# Fitting an antibody to the charged surface of eL31

How can a binder grip a surface where acidic and basic side chains crowd around scattered hydrophobic ones? It must pair charges and find nonpolar packing without burying polar groups that lack partners. That is the problem facing an antibody Fv at this site on large ribosomal subunit protein eL31 from Methanococcus maripaludis.

Target: MEEERIYTIPLRDVTNKSPTTKRAPRAIRAIREFLKKHMKSDIVKLDNTINEKVWERSLNKIPAKVRVKVVKEGDVVKATLVE

Starting antibody: VH: QVQLPESGPRLVKPSETLSLTCSVSGESISSSGRDWTWIRQHPGKGLEWIGNIFSKGTTFYSPSLKTRLTISIDTSKNQFYLRLNSATAADTAVYYCARSDVVTIGGKYFEKGLDVWGQGTTVTVSS VL: DIVMTQSPLSLPVTPGEPASISCRSSQSLLDTNGKSELDWYLQKPGQSPQLLIYLASNRFSGVPDRFSGSGSGTYFTLKISRVEAEDVGVYYCMQDFIYPYTFGQGTKVEIK

The predicted pose of the binder on its target:
């Protein structure tokens, strides 16, 4: 059975706790961990739209939040960017 | 064991739709943790991921093909399909279907890559 | 898209000798679970690709133990400890970390 949800994932903790050169990679990890926790899954797959949004400016200028649509099928969570 | 034969027309005219079928045998296409994948290989070139579909219909497509691409599934026939509209000579390739599975390591689930592949079918797009 | 770069692109080998292929990704494939989402495939002449290694270092069922994978993050290596004649073909790395999944260019291994 397909489960579909929308999350707004705040990323300010990444900005506050990360060296500027590591913010974009750590933002991707933070998004994956948020979704593992809230969707109760070990496997999260992100679409490139999320990756492009996080890296849009530079590795040290990440967005304050991202809004994502997620679907869970079996044990796998798949996520895409929502405007 | 599990087999994924591809089938469909070998010759497609430019501007027409390229349509392929992957028939899954040896397991149900609805098996938990599976996703069903199309890959292609242009003559003398490497592998290109096209897209995938889960048994309940969720799809992800390569951005370069997304506007022309539909992947669909029919669980009652144990098949999934590739449709690529507005074919051009650039779509000439060997097309593979493949399956990914999950594995448990230390009590957690992980994807195990593309562990079963079809034999491949050559599609030529020409006048 | 994550770009996967293999080196070398052509690798002539002598049977019985070791071989090594590298793969580099344009962005880290490492998850917080400590695993990197990188696979290795072999396409033997005239055949479909077959899975060798998943999660950077896990050998797929039935793959001989002369094949080993290592690496993490952005740099990965496939090693064959003693090359055999049946090991010829094109080796591909693939990332399955972020859609679209992407392959390296391939490394053609052939007997000298």
């Amino acid at each position: 059975m397909e489960e579909e949800r929308i999350y707004t994932i705040p990323l300010r903790d990444v900005t506050n706790k990360s060296p500027t050169t590591k913010r974009a990679p750590r933002a991707i990890r933070a998004i994956r961990e948020f979704l593992k926790k809230h969707m109760k899954s070990d496997i999260v797959k992100l679409d490139n739209t999320i990756n492009e949004k996080v890296w849009e400016r530079s590795l040290n200028k990440i967005p304050a939040k991202v809004r994502v649509k997620v679907v869970k099928e079996g044990d796998v969570v798949k996520a895409t960017l929502v405007e | 064991q599990v087999q994924l034969p591809e089938s469909g027309p070998r010759l497609v005219k430019p501007s027409e739709t390229l349509s392929l079928t992957c028939s899954v045998s040896g397991e149900s296409i609805s098996s938990s943790g599976r996703d069903w994948t199309w890959i292609r290989q242009h003559p003398g070139k490497g592998l290109e991921w096209i897209g995938n579909i889960f048994s309940k219909g969720t799809t992800f497509y390569s951005p370069s093909l997304k506007t022309r691409l539909t992947i669909s599934i029919d669980t009652s026939k144990n098949q999934f399909y590739l449709r690529l509209n507005s074919a051009t000579a650039a779509d000439t390739a060997v097309y593979y279907c493949a399956r990914s599975d999950v594995v448990t390591i230390g009590g957690k689930y992980f994807e195990k890559g593309l562990d079963v592949w079809g034999q491949g079918t050559t599609v030529t797009v020409s006048s | 898209d994550i770009v996967m770069t293999q080196s070398p692109l052509s690798l002539p080998v002598t049977p019985g000798e070791p071989a090594s292929i590298s793969c580099r990704s344009s962005q880290s494939l490492l998850d917080t679970n400590g695993k990197s989402e990188l696979d290795w495939y072999l396409q033997k002449p005239g055949q479909s690709p077959q899975l060798l290694i998943y999660l950077a270092s896990n050998r797929f069922s039935g793959v001989p133990d002369r094949f080993s994978g290592s690496g993490s993050g952005t740099y990965f290596t496939l090693k064959i400890s003693r090359v055999e004649a049946e090991d010829v073909g094109v080796y591909y790395c693939m990332q399955d970390f972020i859609y679209p999944y992407t392959f390296g260019q391939g490394t053609k291994v052939e007997i000298k």

All structures, and all verdicts on whether a swap helps, harms or preserves binding, come from computation rather than measurement. HC and LC mark the antibody's heavy and light chains, and unprefixed residues are the target's. Numbering runs sequentially along each chain. Every design is built on and compared with the working design, the best so far, and its swaps carry forward only where stated.

## The central strands and flanking helix

Q: HC Phe60 lies against Asp47 and Lys78, LC Leu30 grazes Arg29, and LC Thr32 touches Arg29 and hydrogen-bonds to Glu33. What does HC F60W + LC L30W + LC T32Y do?

A: Predicted binding is reduced, and no reliable pose emerges. Three larger side chains may crowd the interface.

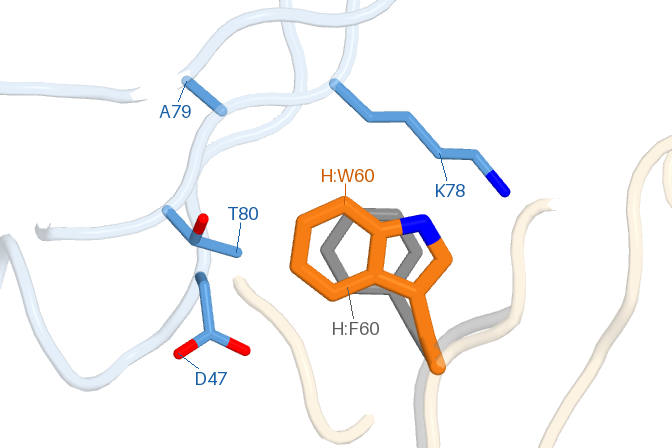
HC F60W near Asp47 and Lys78, with the old side chain gray, the new one orange and target residues blue. Throughout, dashed lines are the polar contacts of just the one model drawn; the discussion ignores those that don't recur across predictions.

Q: HC Val102 contacts Ile43, LC Phe97 covers Ile28 and Arg32, and LC Tyr99 spans Lys45, Asp47 and Lys78 while pairing its backbone with Leu46 and Asn48. How does HC V102A + LC F97W + LC Y99V fare?

A: Predicted binding is greatly reduced, with no dependable structure. The two smaller residues probably surrender packing, and tryptophan may fit poorly.

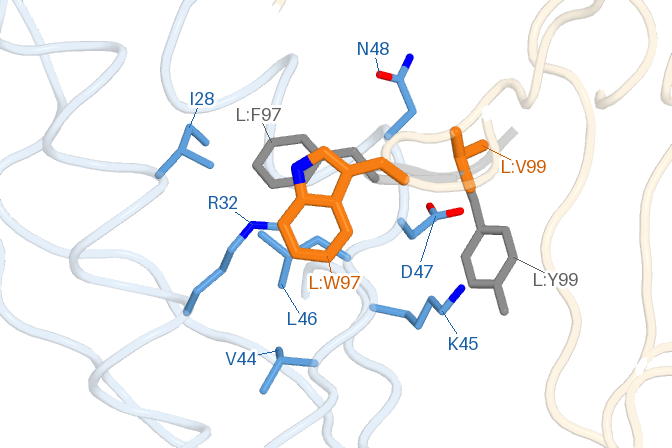
LC Y99V + LC F97W beside Ile28, Arg32 and Val44 through Asn48.

Q: HC Lys108 rests on Asp42, and HC Phe110 brushes Ile43. What follows from HC K108T + HC F110T?

A: The design has sharply reduced predicted binding and an uncertain placement. It may miss the positive charge near Asp42, or a ring that supports the loop.

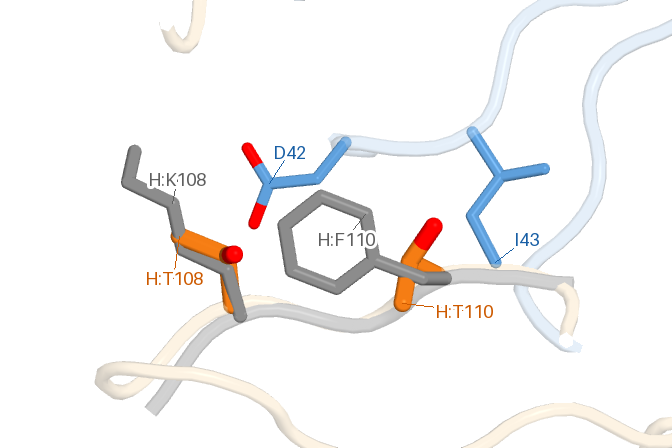
HC K108T + HC F110T beside Asp42 and Ile43.

Q: HC F60R + LC T32V replaces the ring over Asp47 and Lys78 and the hydrogen-bond partner of Glu33. What happens?

A: Predicted binding is much reduced, and the pose is unresolved. Arginine could attract Asp47 but repel Lys78, while valine offers Glu33 no hydroxyl.

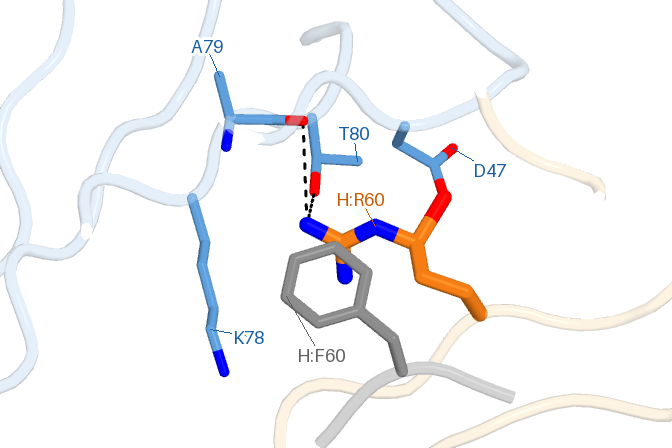
HC F60R near Asp47, Lys78 and Thr80.

## The hairpin around Glu73

Q: HC Asp35 just reaches Lys78, while HC Phe54 lies across Glu73, Val76 and Lys78. What comes of HC D35K + HC F54L?

A: Predicted binding is strongly reduced, leaving no trustworthy pose. Repulsion from Lys78 and the loss of a broad aromatic face are both plausible causes.

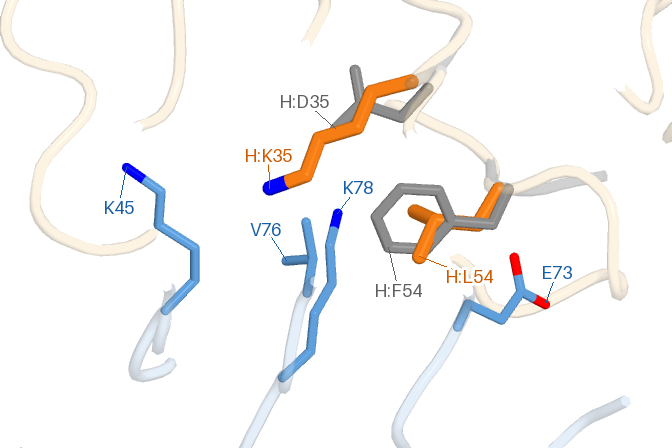
HC D35K + HC F54L overlaid on the working design's pose, near Glu73, Val76 and Lys78.

Q: HC F54L + HC T58S removes the same ring and trims the threonine that hydrogen-bonds to Glu73. How does it compare?

A: Predicted binding is reduced, and the contacts cannot be assigned. Suspicion falls on the shared leucine, although neither design isolates it.

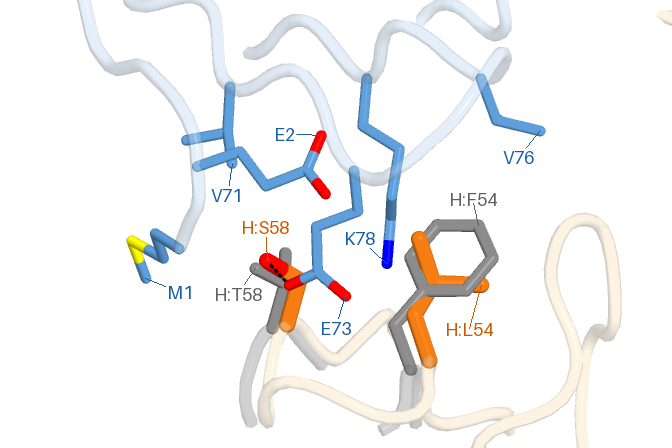
HC F54L + HC T58S near Val71, Glu73, Val76 and Lys78.

## Asp42 and the Arg32 patch

Q: HC Lys108 touches Asp42, and LC Glu37 forms salt bridges with Arg32 and Lys45. What does HC K108R + LC E37L do?

A: Predicted binding is improved, and both swaps enter the working design. HC Arg108 forms a salt bridge with Asp42. LC Leu37 hardly reaches the old partners, but the backbones of LC Leu30 and LC Asp31 gain hydrogen bonds to Arg29. These gains may outweigh the lost bridges.

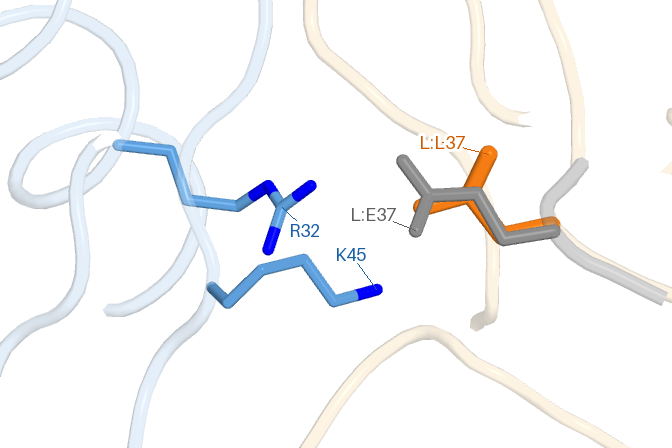
LC E37L beside Arg32 and Lys45.

Q: LC Gln27 hydrogen-bonds to Asn51 and touches Trp55, while LC Phe97 covers Ile28 and Arg32. What about LC Q27H + LC F97M?

A: Predicted binding is greatly reduced. Histidine keeps Trp55 but loses the Asn51 bond, and methionine keeps Arg32 but loses Ile28. A backbone bond to Arg29 also disappears, and any of these losses could matter.

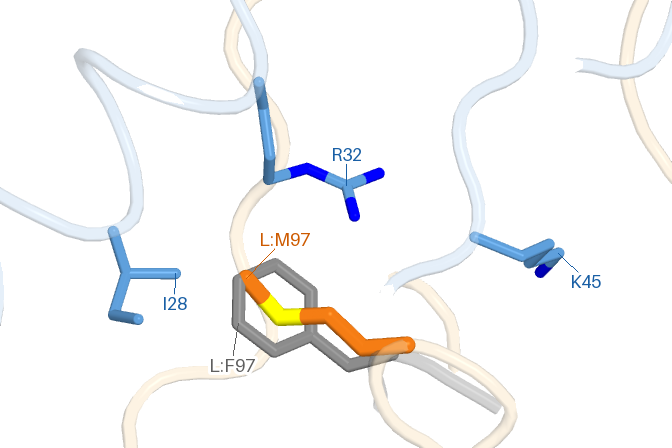
LC F97M with Ile28, Arg32 and Lys45.

## The hairpin and the helix face

Q: HC Phe54 now contacts Glu73 and Lys78, and HC Thr58 hydrogen-bonds to Glu73. How does HC F54W + HC T58Y fare?

A: Predicted binding is essentially unchanged. Both rings reach Val71, and tryptophan adds Lys72 and Val76, but HC Lys56 and HC Tyr58 give up bonds to Glu73. Gains and losses seem to cancel.

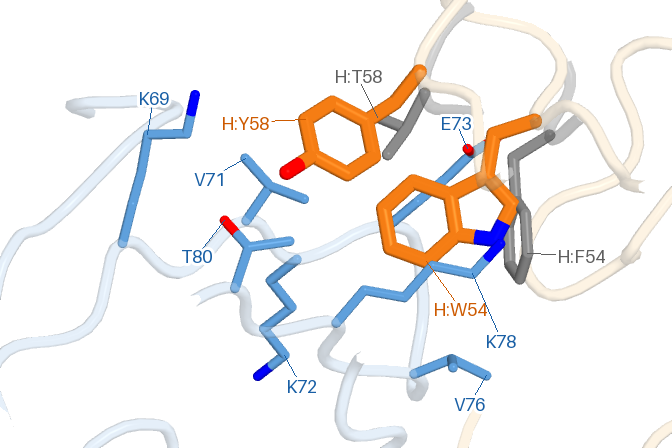
HC F54W + HC T58Y near Val71, Glu73, Val76 and Lys78.

Q: HC Tyr109 leans on Ile43 and Asp75, and LC Phe97 on Ile28 and Arg32. What follows from HC Y109K + LC F97Y?

A: The pair gives improved predicted binding and is carried forward. HC Lys109 trades Ile43 for a salt bridge with Asp75, while LC Tyr97 preserves the old ring's contacts. The new charge pair may help, though either swap could be responsible.

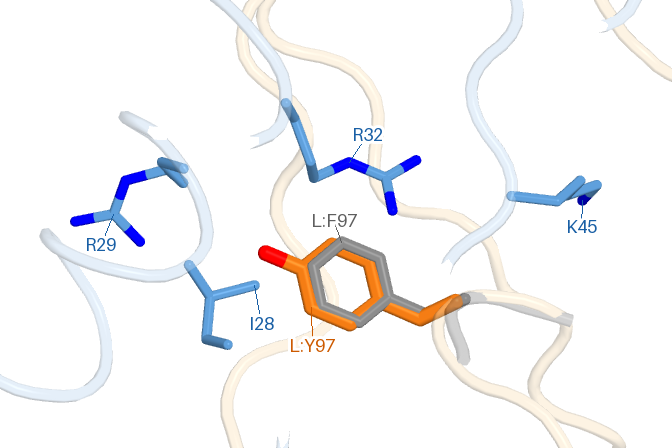
LC F97Y beside Ile28 and Arg32.

Q: HC Ser55 grazes Glu73. LC Thr32 touches Arg29 and hydrogen-bonds to Glu33 and Lys36. What does HC S55T + LC T32S do?

A: It leaves predicted binding about the same. HC Thr55 adds a backbone hydrogen bond to Glu73. LC Ser32 loses Arg29 but keeps both bonds, suggesting that the hydroxyl matters more than the methyl.

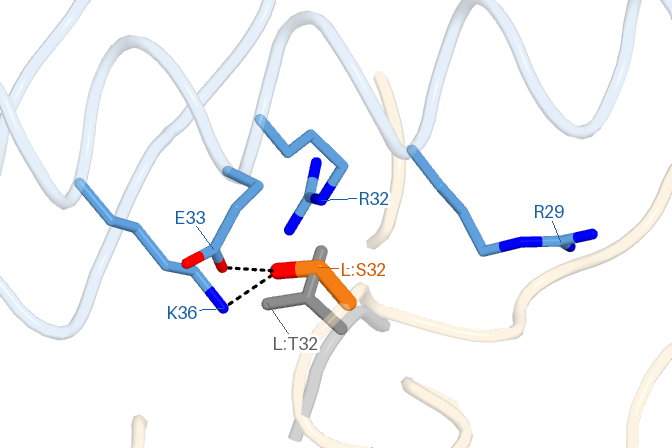
LC T32S among Arg29, Arg32, Glu33 and Lys36.

## Around Lys45, Asp47 and Arg29

Q: HC Phe60 covers Asp47, Lys78 and Thr80, and LC Ser28 skims Arg29. What comes of HC F60Y + LC S28R?

A: Predicted binding is reduced. HC Tyr60 loses Thr80, and LC Arg28 sits close to Arg29, where the like charges probably repel.

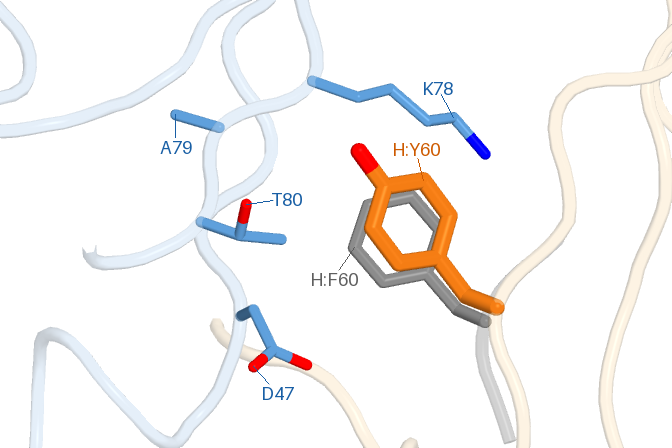
HC F60Y near Asp47, Lys78 and Thr80.

Q: HC Ser55 brushes Glu73, HC Lys109 pairs with Asp75, and LC Tyr101 hydrogen-bonds to Lys45. How does HC S55T + HC K109Y + LC Y101N fare?

A: Predicted binding is improved, so all three swaps are kept. HC Thr55 makes a backbone bond to Glu73, and the restored HC Tyr109 contacts Ile43 and hydrogen-bonds to Asp75. LC Asn101 has no lasting target contact, and HC Glu111 loses its bridge to Lys45. Tyrosine may suit its mixed surroundings, but the contacts do not fully explain the gain.

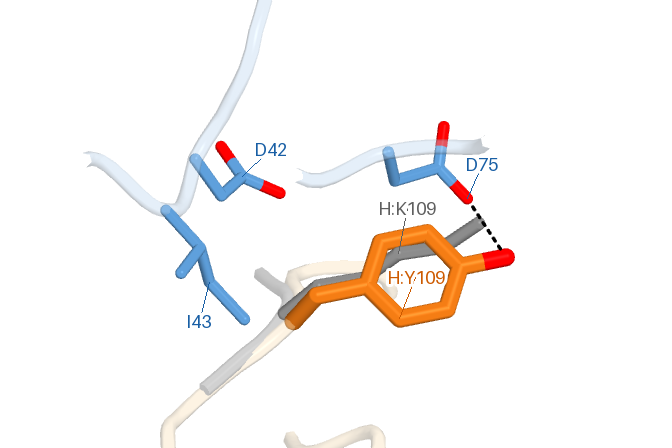
HC K109Y beside Asp42, Ile43 and Asp75.

Q: LC Thr32 touches Arg32 and Glu33 and bonds to Lys36, while LC Tyr97 covers Ile28 and Arg32. What about LC T32Y + LC Y97I?

A: Predicted binding is severely reduced, without a credible pose. Tyrosine may be too bulky against the helix, and isoleucine may not span what the ring does.

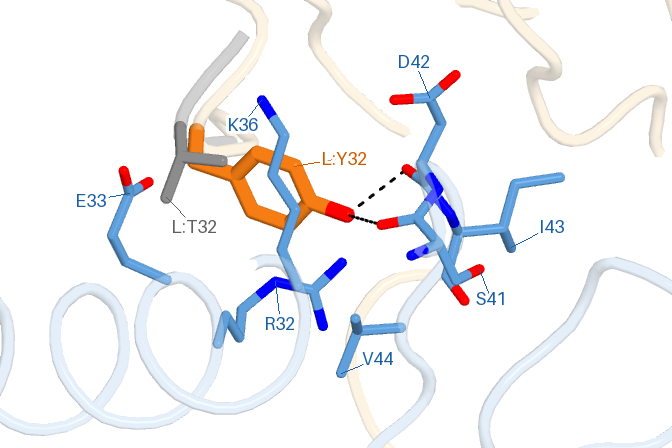
LC T32Y near Arg32, Glu33 and Lys36.

Q: LC Leu30 rests on Arg29, and LC Asp96 forms a salt bridge with Lys45. What does LC L30K + LC D96E do?

A: Predicted binding stays roughly unchanged. Both new residues make only glancing contact, so the original interactions may contribute little net benefit.

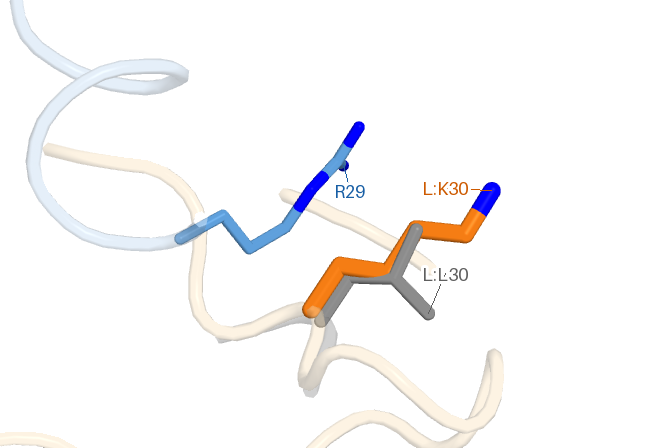
LC L30K beside Arg29.

## The strand from Val76 to Thr80

Q: HC Gly33 just reaches Val76, and HC Phe60 covers Asp47, Lys78 and Thr80. What follows from HC G33E + HC F60Y?

A: The result is greatly reduced predicted binding and no settled pose. Replacing glycine may strain its loop, and the added hydroxyl on the ring is again suspect.

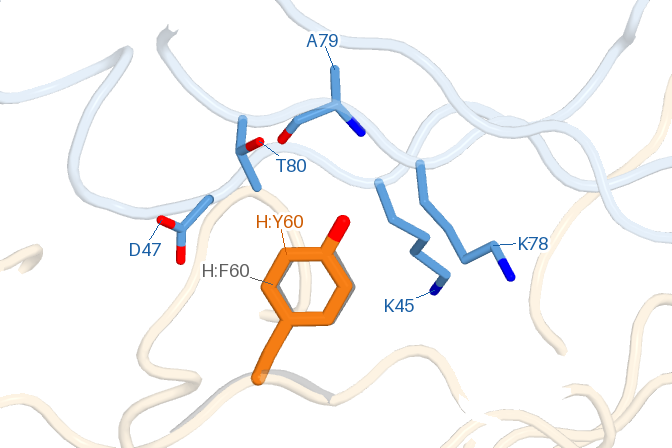
HC F60Y overlaid on the working design's pose, near Asp47, Lys78 and Thr80.

Q: HC Thr58 touches Lys78, HC Phe60 lies over Asp47, Lys78 and Thr80, and LC Ile98 contacts Leu46 and Asn51. How does HC T58M + HC F60L + LC I98P fare?

A: Predicted binding is sharply reduced. The antibody shifts, with methionine reaching Val71 and Thr80, leucine Lys45, and proline Ile28 and Arg32. HC Tyr109 loses Asp42 and Ile43, and LC Gln27 loses its Asn51 bond. The new contacts apparently cannot replace the original fit.

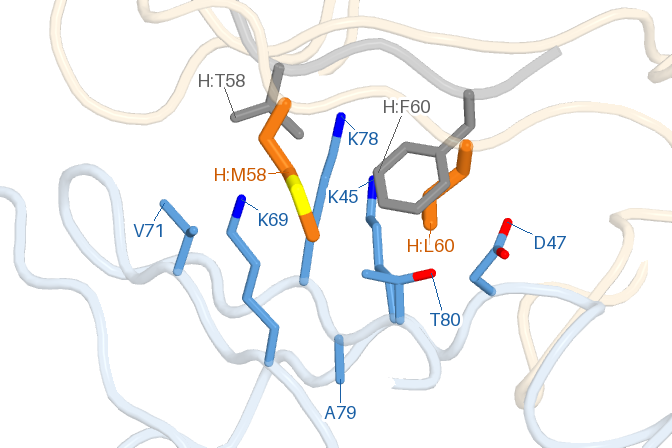
HC T58M + HC F60L near Lys45, Asp47, Val71, Lys78 and Thr80.

## The whole interface

The best design carries HC S55T + HC K108R + LC E37L + LC F97Y + LC Y101N. Its interface is confidently modelled, and its predicted binding is greatly improved over the start.

Final antibody: VH: QVQLPESGPRLVKPSETLSLTCSVSGESISSSGRDWTWIRQHPGKGLEWIGNIFTKGTTFYSPSLKTRLTISIDTSKNQFYLRLNSATAADTAVYYCARSDVVTIGGRYFEKGLDVWGQGTTVTVSS VL: DIVMTQSPLSLPVTPGEPASISCRSSQSLLDTNGKSLLDWYLQKPGQSPQLLIYLASNRFSGVPDRFSGSGSGTYFTLKISRVEAEDVGVYYCMQDYIYPNTFGQGTKVEIK

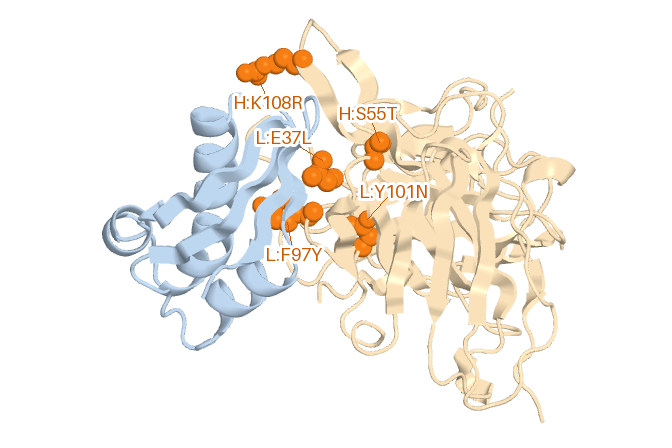
The final complex, with the target pale blue, the antibody pale orange and side chains that differ from the start as orange spheres.

Because swaps always come in groups, preferences at single positions remain inferences. The predictions favor aromatic faces laid across charged side chains and their neighbors: HC Phe60 over Asp47, Lys78 and Thr80, HC Phe54 or tryptophan over Val76 and Lys78, and LC Tyr97 or phenylalanine over Ile28 and Arg32. They also favor keeping HC Tyr109 on Ile43 and Asp75, and LC Tyr99 with its backbone pairing to Leu46 and Asn48.

Around these rings, they favor arginine at HC 108 facing Asp42 and a small hydroxyl residue at LC 32 near Glu33 and Lys36. LC Asp31 retains its bridges to Arg32 and Lys36, whereas individual bridges to Lys45 appear dispensable. The predictions argue against replacing HC Phe60, aliphatic residues at HC 54 or LC 97, bulk at LC 32, and added positive charge at LC 28 or beside Lys78.